The target is the cysteine-rich CPCC domain-containing protein from Ferrimonas balearica.

Target sequence: MSIDWFIRYCSQASREKPWARYRDRYLCPCCHMPTLTERARYEICLICFWEDDGQDSDDANEVRGGPNHDYSLSEARANFRRHQTMYRPSDHHHFKRERAARIQKMAVYFAFAEAMRRDDERLWAVALAATEAYYRQR

Starting binder: MTREEVLEFFEENPEALEFVLEVMDALRRLAEESDSEEFIEYFRELYKDEEGLLEFARFMIEVFLEFFQ

In silico complex, binder last:
């Protein structure tokens, strides 16, 4: 099976593509903030509420039907830009719940974005503290 | 953005000023719940002088424009 080595090599190279990250966190593929401790482990981003099934830009149009139901990553990204949640307005119960927390989520978004923009260790500590404080209130 | 440009932007876009003020208030409430000395001090420094507030406002305008277009 001389071809089996080549297939394994290509599979390994495909699986070793670097995930985007900042410091010790990975960027959420929906909101692009470093809210995830790992990738492809079904961690829910606290900001946009996307559940990370391992989708990213190269398969963003795919609707997998898993934890994100009938949403593709492309739609979730557009909804986040427009509504600050992954959910479409017609998804009434999810949309209303996530919109109620919008300003606090945007405060956490700002803290992460500022830390990355300045690449500042103190601001990174602030962003992590804001995340922890957010969870205490909710 | 200069000081004058920031002020003119808020005059032309009152909803942006409202957004910035709401986010500042959310940060204040999160800081009140935090045990983090870095977070508490960051919030205090934010209000210390005009330059800090202008830097915050400049970046918040960038965030507003990304999400309210």
């Amino acid at each position: 099976m001389s071809i089996d080595w080549f297939i394994r090599y290509c599979s390994q190279a495909s699986r070793e593509k670097p995930w985007a990250r900042y410091r010790d966190r990975y960027l959420c593929p929906c909101c692009h903030m470093p809210t995830l401790t790992e990738r492809a482990r079904y961690e829910i981003c606290l900001i946009c509420f996307w559940e990370d099934d391992g989708q990213d830009s190269d398969d963003a149009n795919e609707v997998r039907g898993g934890p994100n139901h009938d949403y593709s990553l492309s739609e979730a990204r557009a909804n986040f830009r427009r509504h600050q949640t992954m959910y479409r307005p017609s998804d009434h119960h999810h949309f209303k719940r996530e919109r109620a927390a919008r300003i606090q989520k945007m405060a956490v978004y700002f803290a992460f974005a500022e830390a990355m923009r300045r690449d500042d260790e103190r601001l990174w500590a602030v962003a992590l503290a804001a995340t922890e404080a957010y969870y205490r209130q909710r | 953005m200069t000081r004058e440009e920031v002020l003119e932007f808020f005059e032309e876009n009152p909803e942006a000023l409202e957004f910035v003020l709401e986010v500042m208030d959310a940060l204040r409430r999160l800081a009140e719940e935090s045990d983090s000395e870095e977070f508490i001090e960051y919030f205090r420094e934010l209000y210390k002088d005009e330059e800090g507030l202008l830097e915050f406002a400049r970046f918040m305008i960038e965030v507003f424009l990304e999400f309210f277009q």

All structures and binding effects described here are predictions from a structural model, plausible but unverified by experiment.

## Mutant 1: S34M/F59H

In the starting binder, the first parent sequence, loop residue Ser34 grazes target Ala129 and Arg136, while Phe59 in helix 4 rests on target Phe110, Ala113, Glu114 and Arg117. Could S34M/F59H boost affinity for the target?

No, it is predicted to reduce binding sharply. Met34 meets target Ala129, Glu132, Ala133 and Arg136, and His59 keeps the old ring's partners, adding a hydrogen bond to Glu114. However, target Arg136 loses its bonds to binder Glu33 and Asp35. That loss, or the more polar ring at 59, may outweigh the gains.

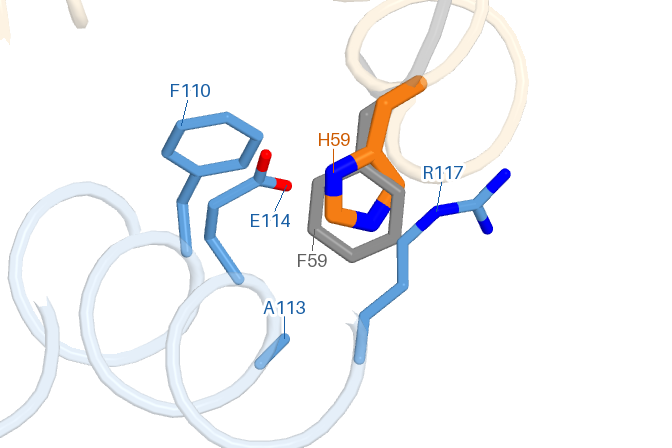
F59H beside target Phe110, Ala113, Glu114 and Arg117, with the old side chain gray, the new one orange and target residues blue. Throughout, dashed lines are the polar contacts of just the one model drawn; a bond that most other predictions lack is treated as absent in the text.

## Mutant 2: F19I/E38L

Binder Phe19 in helix 2 lies against target Ile103 and Met106, and binder Glu38 in helix 3 brushes target Val126. How would you describe the impact of F19I/E38L on binding?

Strongly negative, the model predicts. Ile19 has no lasting hold on the target, although binder Val23 picks up Phe19's partners and Leu38 reaches target Ala125. Isoleucine may be too short to replace the aromatic ring.

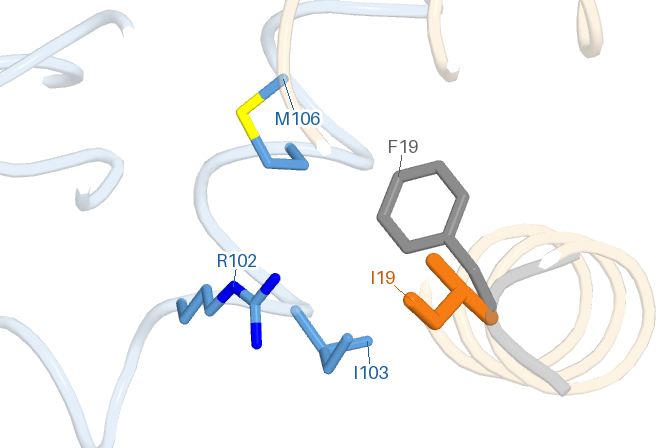
F19I with target Arg102, Ile103 and Met106.

## Mutant 3: M60E/E66K

In binder helix 4, Met60 sits on target Phe110, and Glu66 just reaches target Arg81. Does M60E/E66K render the binder less effective?

Yes, its predicted binding is far weaker. Glu60 still lies on target Phe110, while Lys66 only skims target Arg81 and Tyr109. Burying a carboxylate against an aromatic ring is probably costly, and the lysine may also repel Arg81.

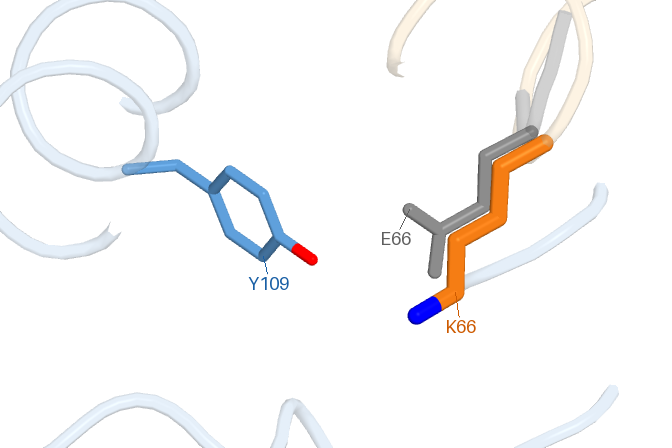
E66K with target Tyr109.

## Mutant 4: L30A/Y42W

Binder Leu30 in helix 2 contacts target Ala133 and Tyr134, while binder Tyr42 in helix 3 covers target Leu123 and Val126. Could L30A/Y42W strengthen binding?

No, binding is expected to fall steeply. The model cannot place this mutant reliably, so its contacts are unknown. Alanine may leave a hydrophobic gap, and tryptophan may be too bulky for the tyrosine's site.

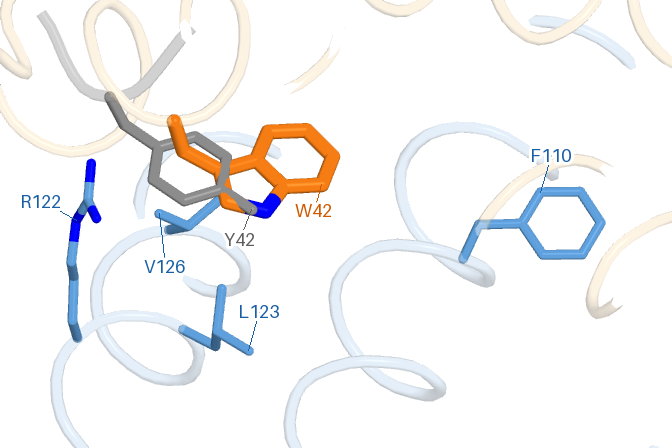
Y42W with target Phe110, Arg122, Leu123 and Val126.

## Mutant 5: E38L/E55Q

Binder Glu38 lightly touches target Val126, and Glu55 in binder helix 4 forms a salt bridge with target Arg118. What impact would E38L/E55Q have?

A very negative one, by prediction. No dependable arrangement of the complex emerges. Both mutations remove negative charge, which could weaken attraction to this arginine-rich part of the target, and glutamine cannot form the salt bridge.

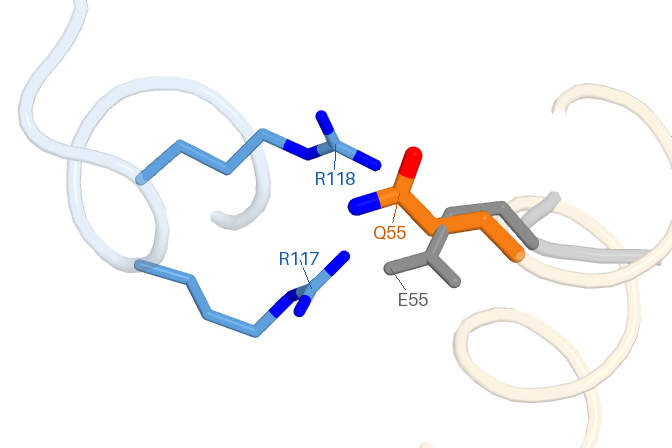
E55Q laid onto the parent's pose, with target Arg117 and Arg118.

## Mutant 6: L27V/S34Y

Binder Leu27 in helix 2 leans on target Ala107 and Phe110, while binder Ser34 sits at the fringe of target Ala129 and Arg136. Does L27V/S34Y make the binder less effective?

Yes, much less effective in the model, which finds no convincing way to dock it. Valine has less reach than leucine and suits helices less well, and tyrosine might crowd the loop, but there are no reliable contacts to check either idea.

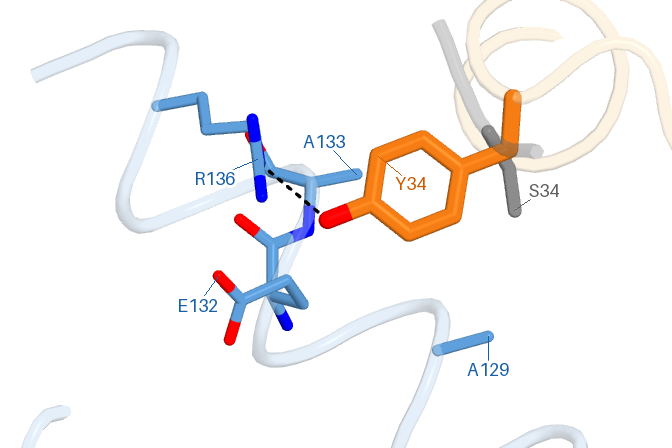
S34Y with target Ala129, Glu132, Ala133 and Arg136.

## Mutant 7: I40L/V63T

Neither Ile40 in binder helix 3 nor Val63 in helix 4 touches the target consistently. Could I40L/V63T boost affinity?

Yes, it is predicted to boost binding, and this mutant becomes the parent sequence. Thr63 now meets target Phe110, while Leu40 still has no regular partner on the target. Binder Val23 gains target Met106, and binder Phe56 gains target Glu114. These similarly sized replacements may let the helices settle more snugly, though their contributions cannot be separated.

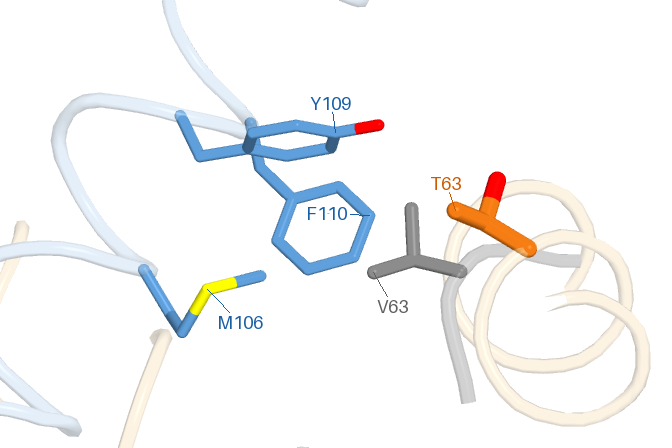
V63T with target Met106, Tyr109 and Phe110.

## Mutant 8: L27Y/M60L

In the new parent sequence, Leu27 rests on target Ala107, and Met60 on target Phe110. How would you describe the impact of L27Y/M60L?

Heavily negative, according to the prediction. Tyr27 hydrogen-bonds to the backbone of target Ala107 and Ala111, and Leu60 stays on target Phe110. Yet binder Phe19 and Val23 both lose target Met106, and binder Glu55 loses a salt bridge to target Arg117. The larger tyrosine may prop helix 2 away, costing more than its hydrogen bonds return.

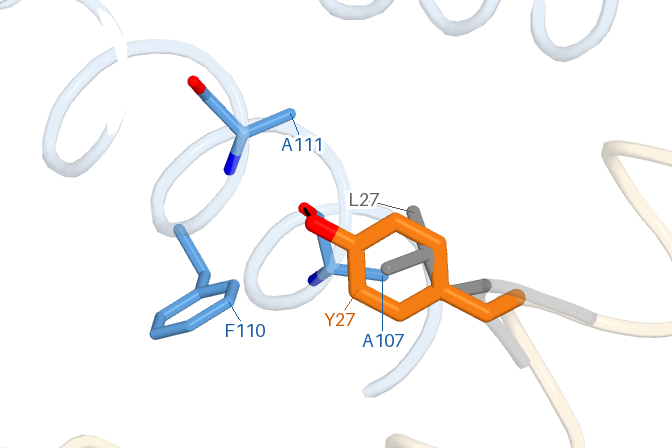
L27Y with target Ala107, Phe110 and Ala111.

## Mutant 9: R29S/S34Y

Binder Arg29 in helix 2 grazes target Gln137, as binder Ser34 does target Ala129 and Ala133. Does R29S/S34Y render the binder less effective?

Yes, computed binding is far poorer. Ser29 falls out of contact, and Tyr34 lies against target Ala129 and Glu132. The salt bridge from binder Asp35 to target Arg136 disappears, and binder Phe39 and Phe56 lose some packing. As with mutants 1 and 6, bulk at 34 may disturb the loop, although it never appears without a second mutation.

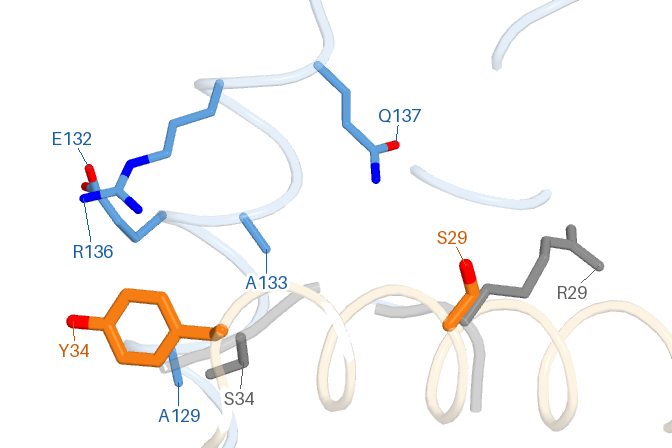
R29S/S34Y with target Ala129, Glu132, Ala133, Arg136 and Gln137.

## Mutant 10: F19W/L30D

Binder Phe19 now nestles among target Arg102, Ile103, Met106 and Phe110, and binder Leu30 meets target Ala133 and Tyr134. Could F19W/L30D tighten binding?

No, a large loss is predicted, and the binder's placement becomes uncertain. Aspartate brings charge to a hydrophobic contact and tends to destabilize helices, making it a plausible cause. Tryptophan could also overfill the space at 19.

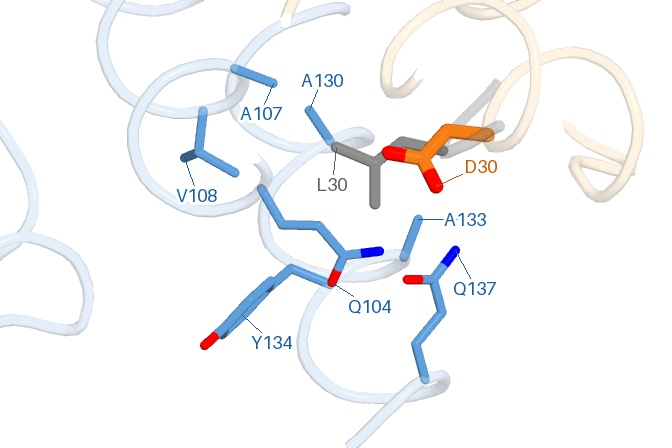
L30D laid onto the parent's pose, with target residues including Ala130, Ala133 and Tyr134.

## Mutant 11: Y42E/F56I

Binder Tyr42 covers target Leu123 and Val126, while Phe56 in binder helix 4 presses on target Phe110 and Glu114. How would Y42E/F56I affect binding?

Very negatively, the model suggests. Glu42 trades the hydrophobic pair for target Arg122, and Ile56 retains only target Phe110. Farther away, binder Phe19 loses target Arg102, Ile103 and Phe110. Removing both rings seems to shift how the whole binder sits.

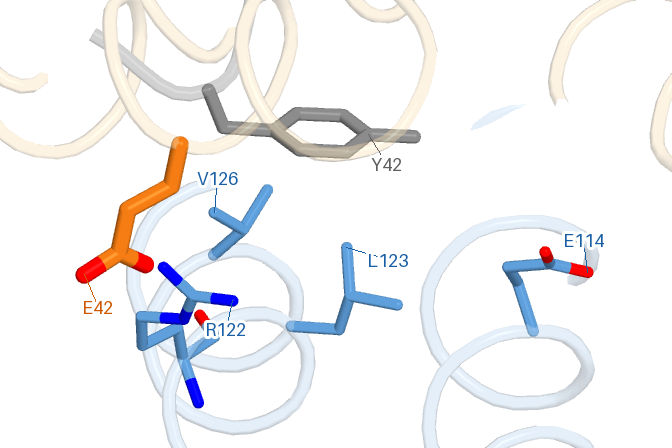
Y42E with target Glu114, Arg122, Leu123 and Val126.

## Mutant 12: E22Q/F67Y

Binder Glu22 in helix 2 lies along target Ile103, and binder Phe67 in helix 4 contacts target Phe80, Arg81 and Tyr109. Does E22Q/F67Y make the binder less effective?

No, it is predicted to bind more effectively, and this mutant becomes the parent sequence. Gln22 keeps target Ile103, and Tyr67 keeps target Phe80 and Arg81 but not Tyr109, so the contacts do not explain the gain. Perhaps a neutral amide is easier to hold against isoleucine, or the hydroxyl suits the partly polar surroundings of Arg81.

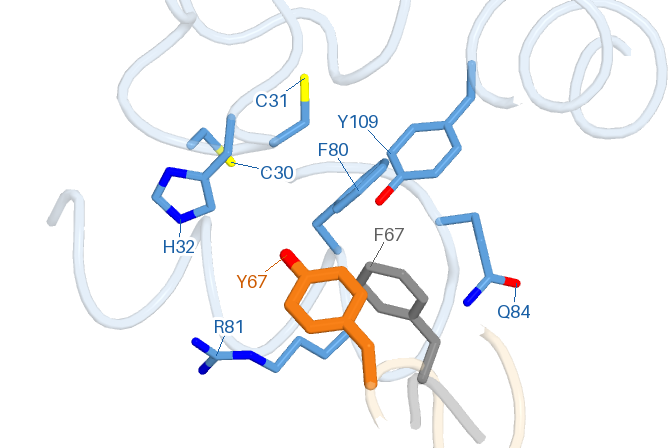
F67Y with target residues including His32, Phe80, Arg81, Gln84 and Tyr109.

## Mutant 13: E32K/F56K

Binder Glu32 in helix 2 has no regular partner on the target, whereas binder Phe56 rests on target Phe110 and Glu114. Could E32K/F56K raise affinity?

No, predicted binding drops greatly, and the model yields no trustworthy complex. Lysine at 56 could in principle pair with Glu114, but probably cannot replace a ring against Phe110. The charge reversal at binder position 32 may contribute too.

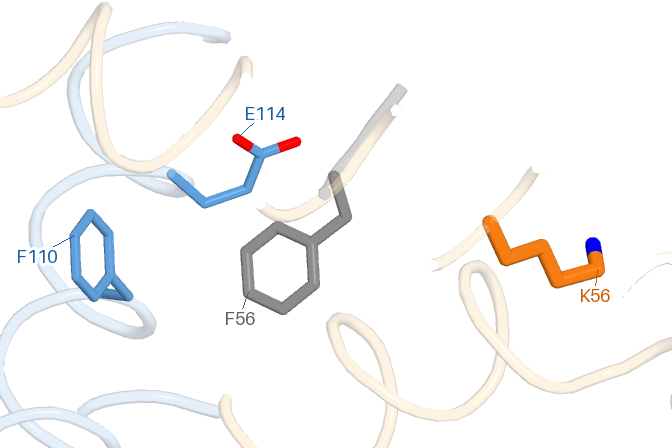
F56K laid onto the parent's pose, with target Phe110 and Glu114.

## Mutant 14: L30Y/F68I

Binder Leu30 touches target Ala133 and Tyr134. Phe68, in the binder's tail, tucks among target Phe80, Arg81, Gln84, Met106 and Tyr109. How would you describe the impact of L30Y/F68I?

Severely negative, as modelled. The binder docks differently, with Tyr30 against target Glu114 and Arg117, and Ile68 disengaged. Tyrosine may not fit the leucine's site, and removing the ring at 68 may release an anchor.

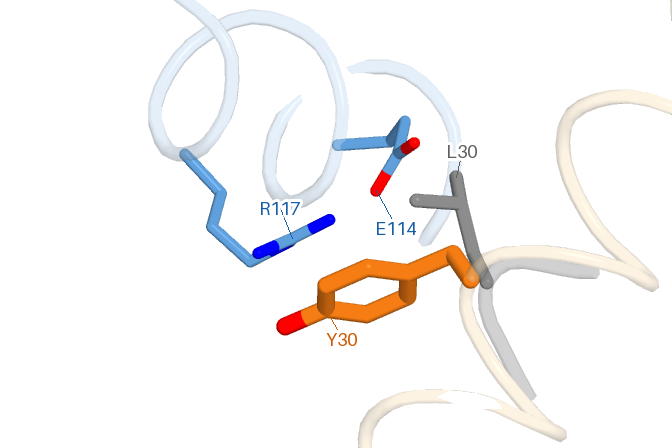
L30Y with target Glu114 and Arg117, the parent binder laid onto the new pose.

## Mutant 15: Y42L/F59S

Binder Tyr42 lies over target Leu123 and Val126, and binder Phe59 spans target Phe110, Ala113, Glu114 and Arg117. Does Y42L/F59S render the binder less effective?

Yes, it is expected to bind far less well. Leu42 contacts only target Arg122, and Ser59 offers just a hydrogen bond to target Glu114. As in mutant 1, that bond comes with a net loss, suggesting that it is a poor substitute for broad hydrophobic contact.

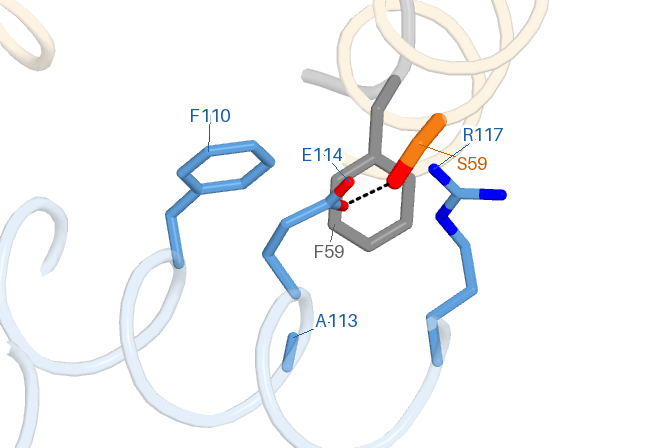
F59S with target Phe110, Ala113, Glu114 and Arg117.

## Mutant 16: Y42L/Y67E

Binder Tyr42 again starts on target Leu123 and Val126, with binder Tyr67 against target Phe80 and Arg81. Could Y42L/Y67E boost affinity?

No, it is predicted to reduce binding. Leu42 touches target Arg122 and Val126, while Glu67 merely brushes target Arg81 and Tyr109, forming no salt bridge. Binder Phe59 also loses target Phe110. Lost aromatic packing is the likely cause. The decline is milder than in mutant 15, which shares Y42L, hinting that F59S costs more than Y67E.

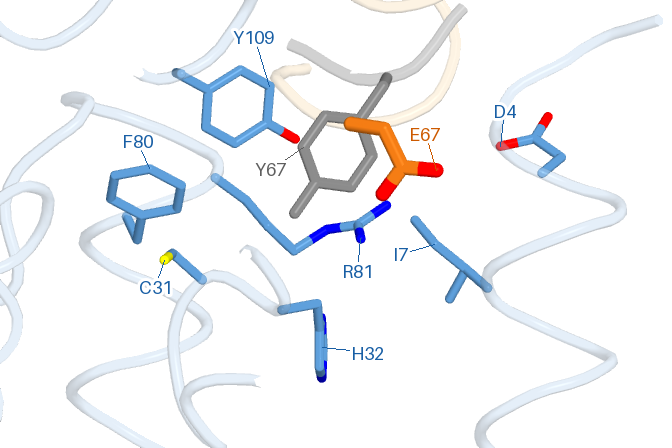
Y67E with target residues including His32, Phe80, Arg81 and Tyr109.

## What the target wants

The best design by predicted binding is mutant 12, which carries E22Q/I40L/V63T/F67Y relative to the start and has a confidently modelled interface.

Final binder: MTREEVLEFFEENPEALEFVLQVMDALRRLAEESDSEEFLEYFRELYKDEEGLLEFARFMIETFLEYFQ

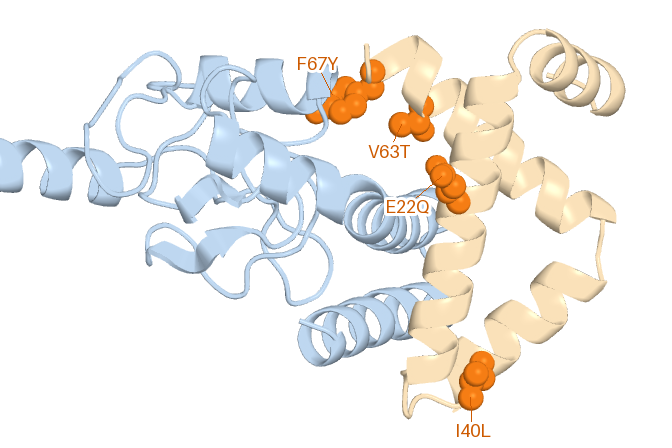
The final complex, with the target pale blue, the binder pale orange and the side chains of E22Q/I40L/V63T/F67Y as orange spheres.

The predictions favor a broad hydrophobic face rich in aromatic rings. Binder Phe19, Phe56, Phe59, Met60, Thr63 and Phe64 surround target Phe110. Binder Phe39 and Tyr42 cover the patch around target Val126, while binder Tyr67 and Phe68 meet target Phe80 and Arg81. Leucine appears to be the preferred size at binder positions 27 and 30. A small residue at 34 seems to help preserve the salt bridge from binder Asp35 to target Arg136, and neutral glutamine is accepted at 22.

The predictions disfavor charge at binder positions 30, 56 and 60, bulk at 34, removal of the rings at 19, 42, 56, 59, 67 and 68, and joint loss of the acids at 38 and 55. Mutants with tryptophan at 19 or 42 also fare poorly, as do those that trade packing for hydrogen bonds. Because the mutations come in pairs, each positional preference remains an inference. The predicted gains come from conservative changes that leave the aromatic framework in place.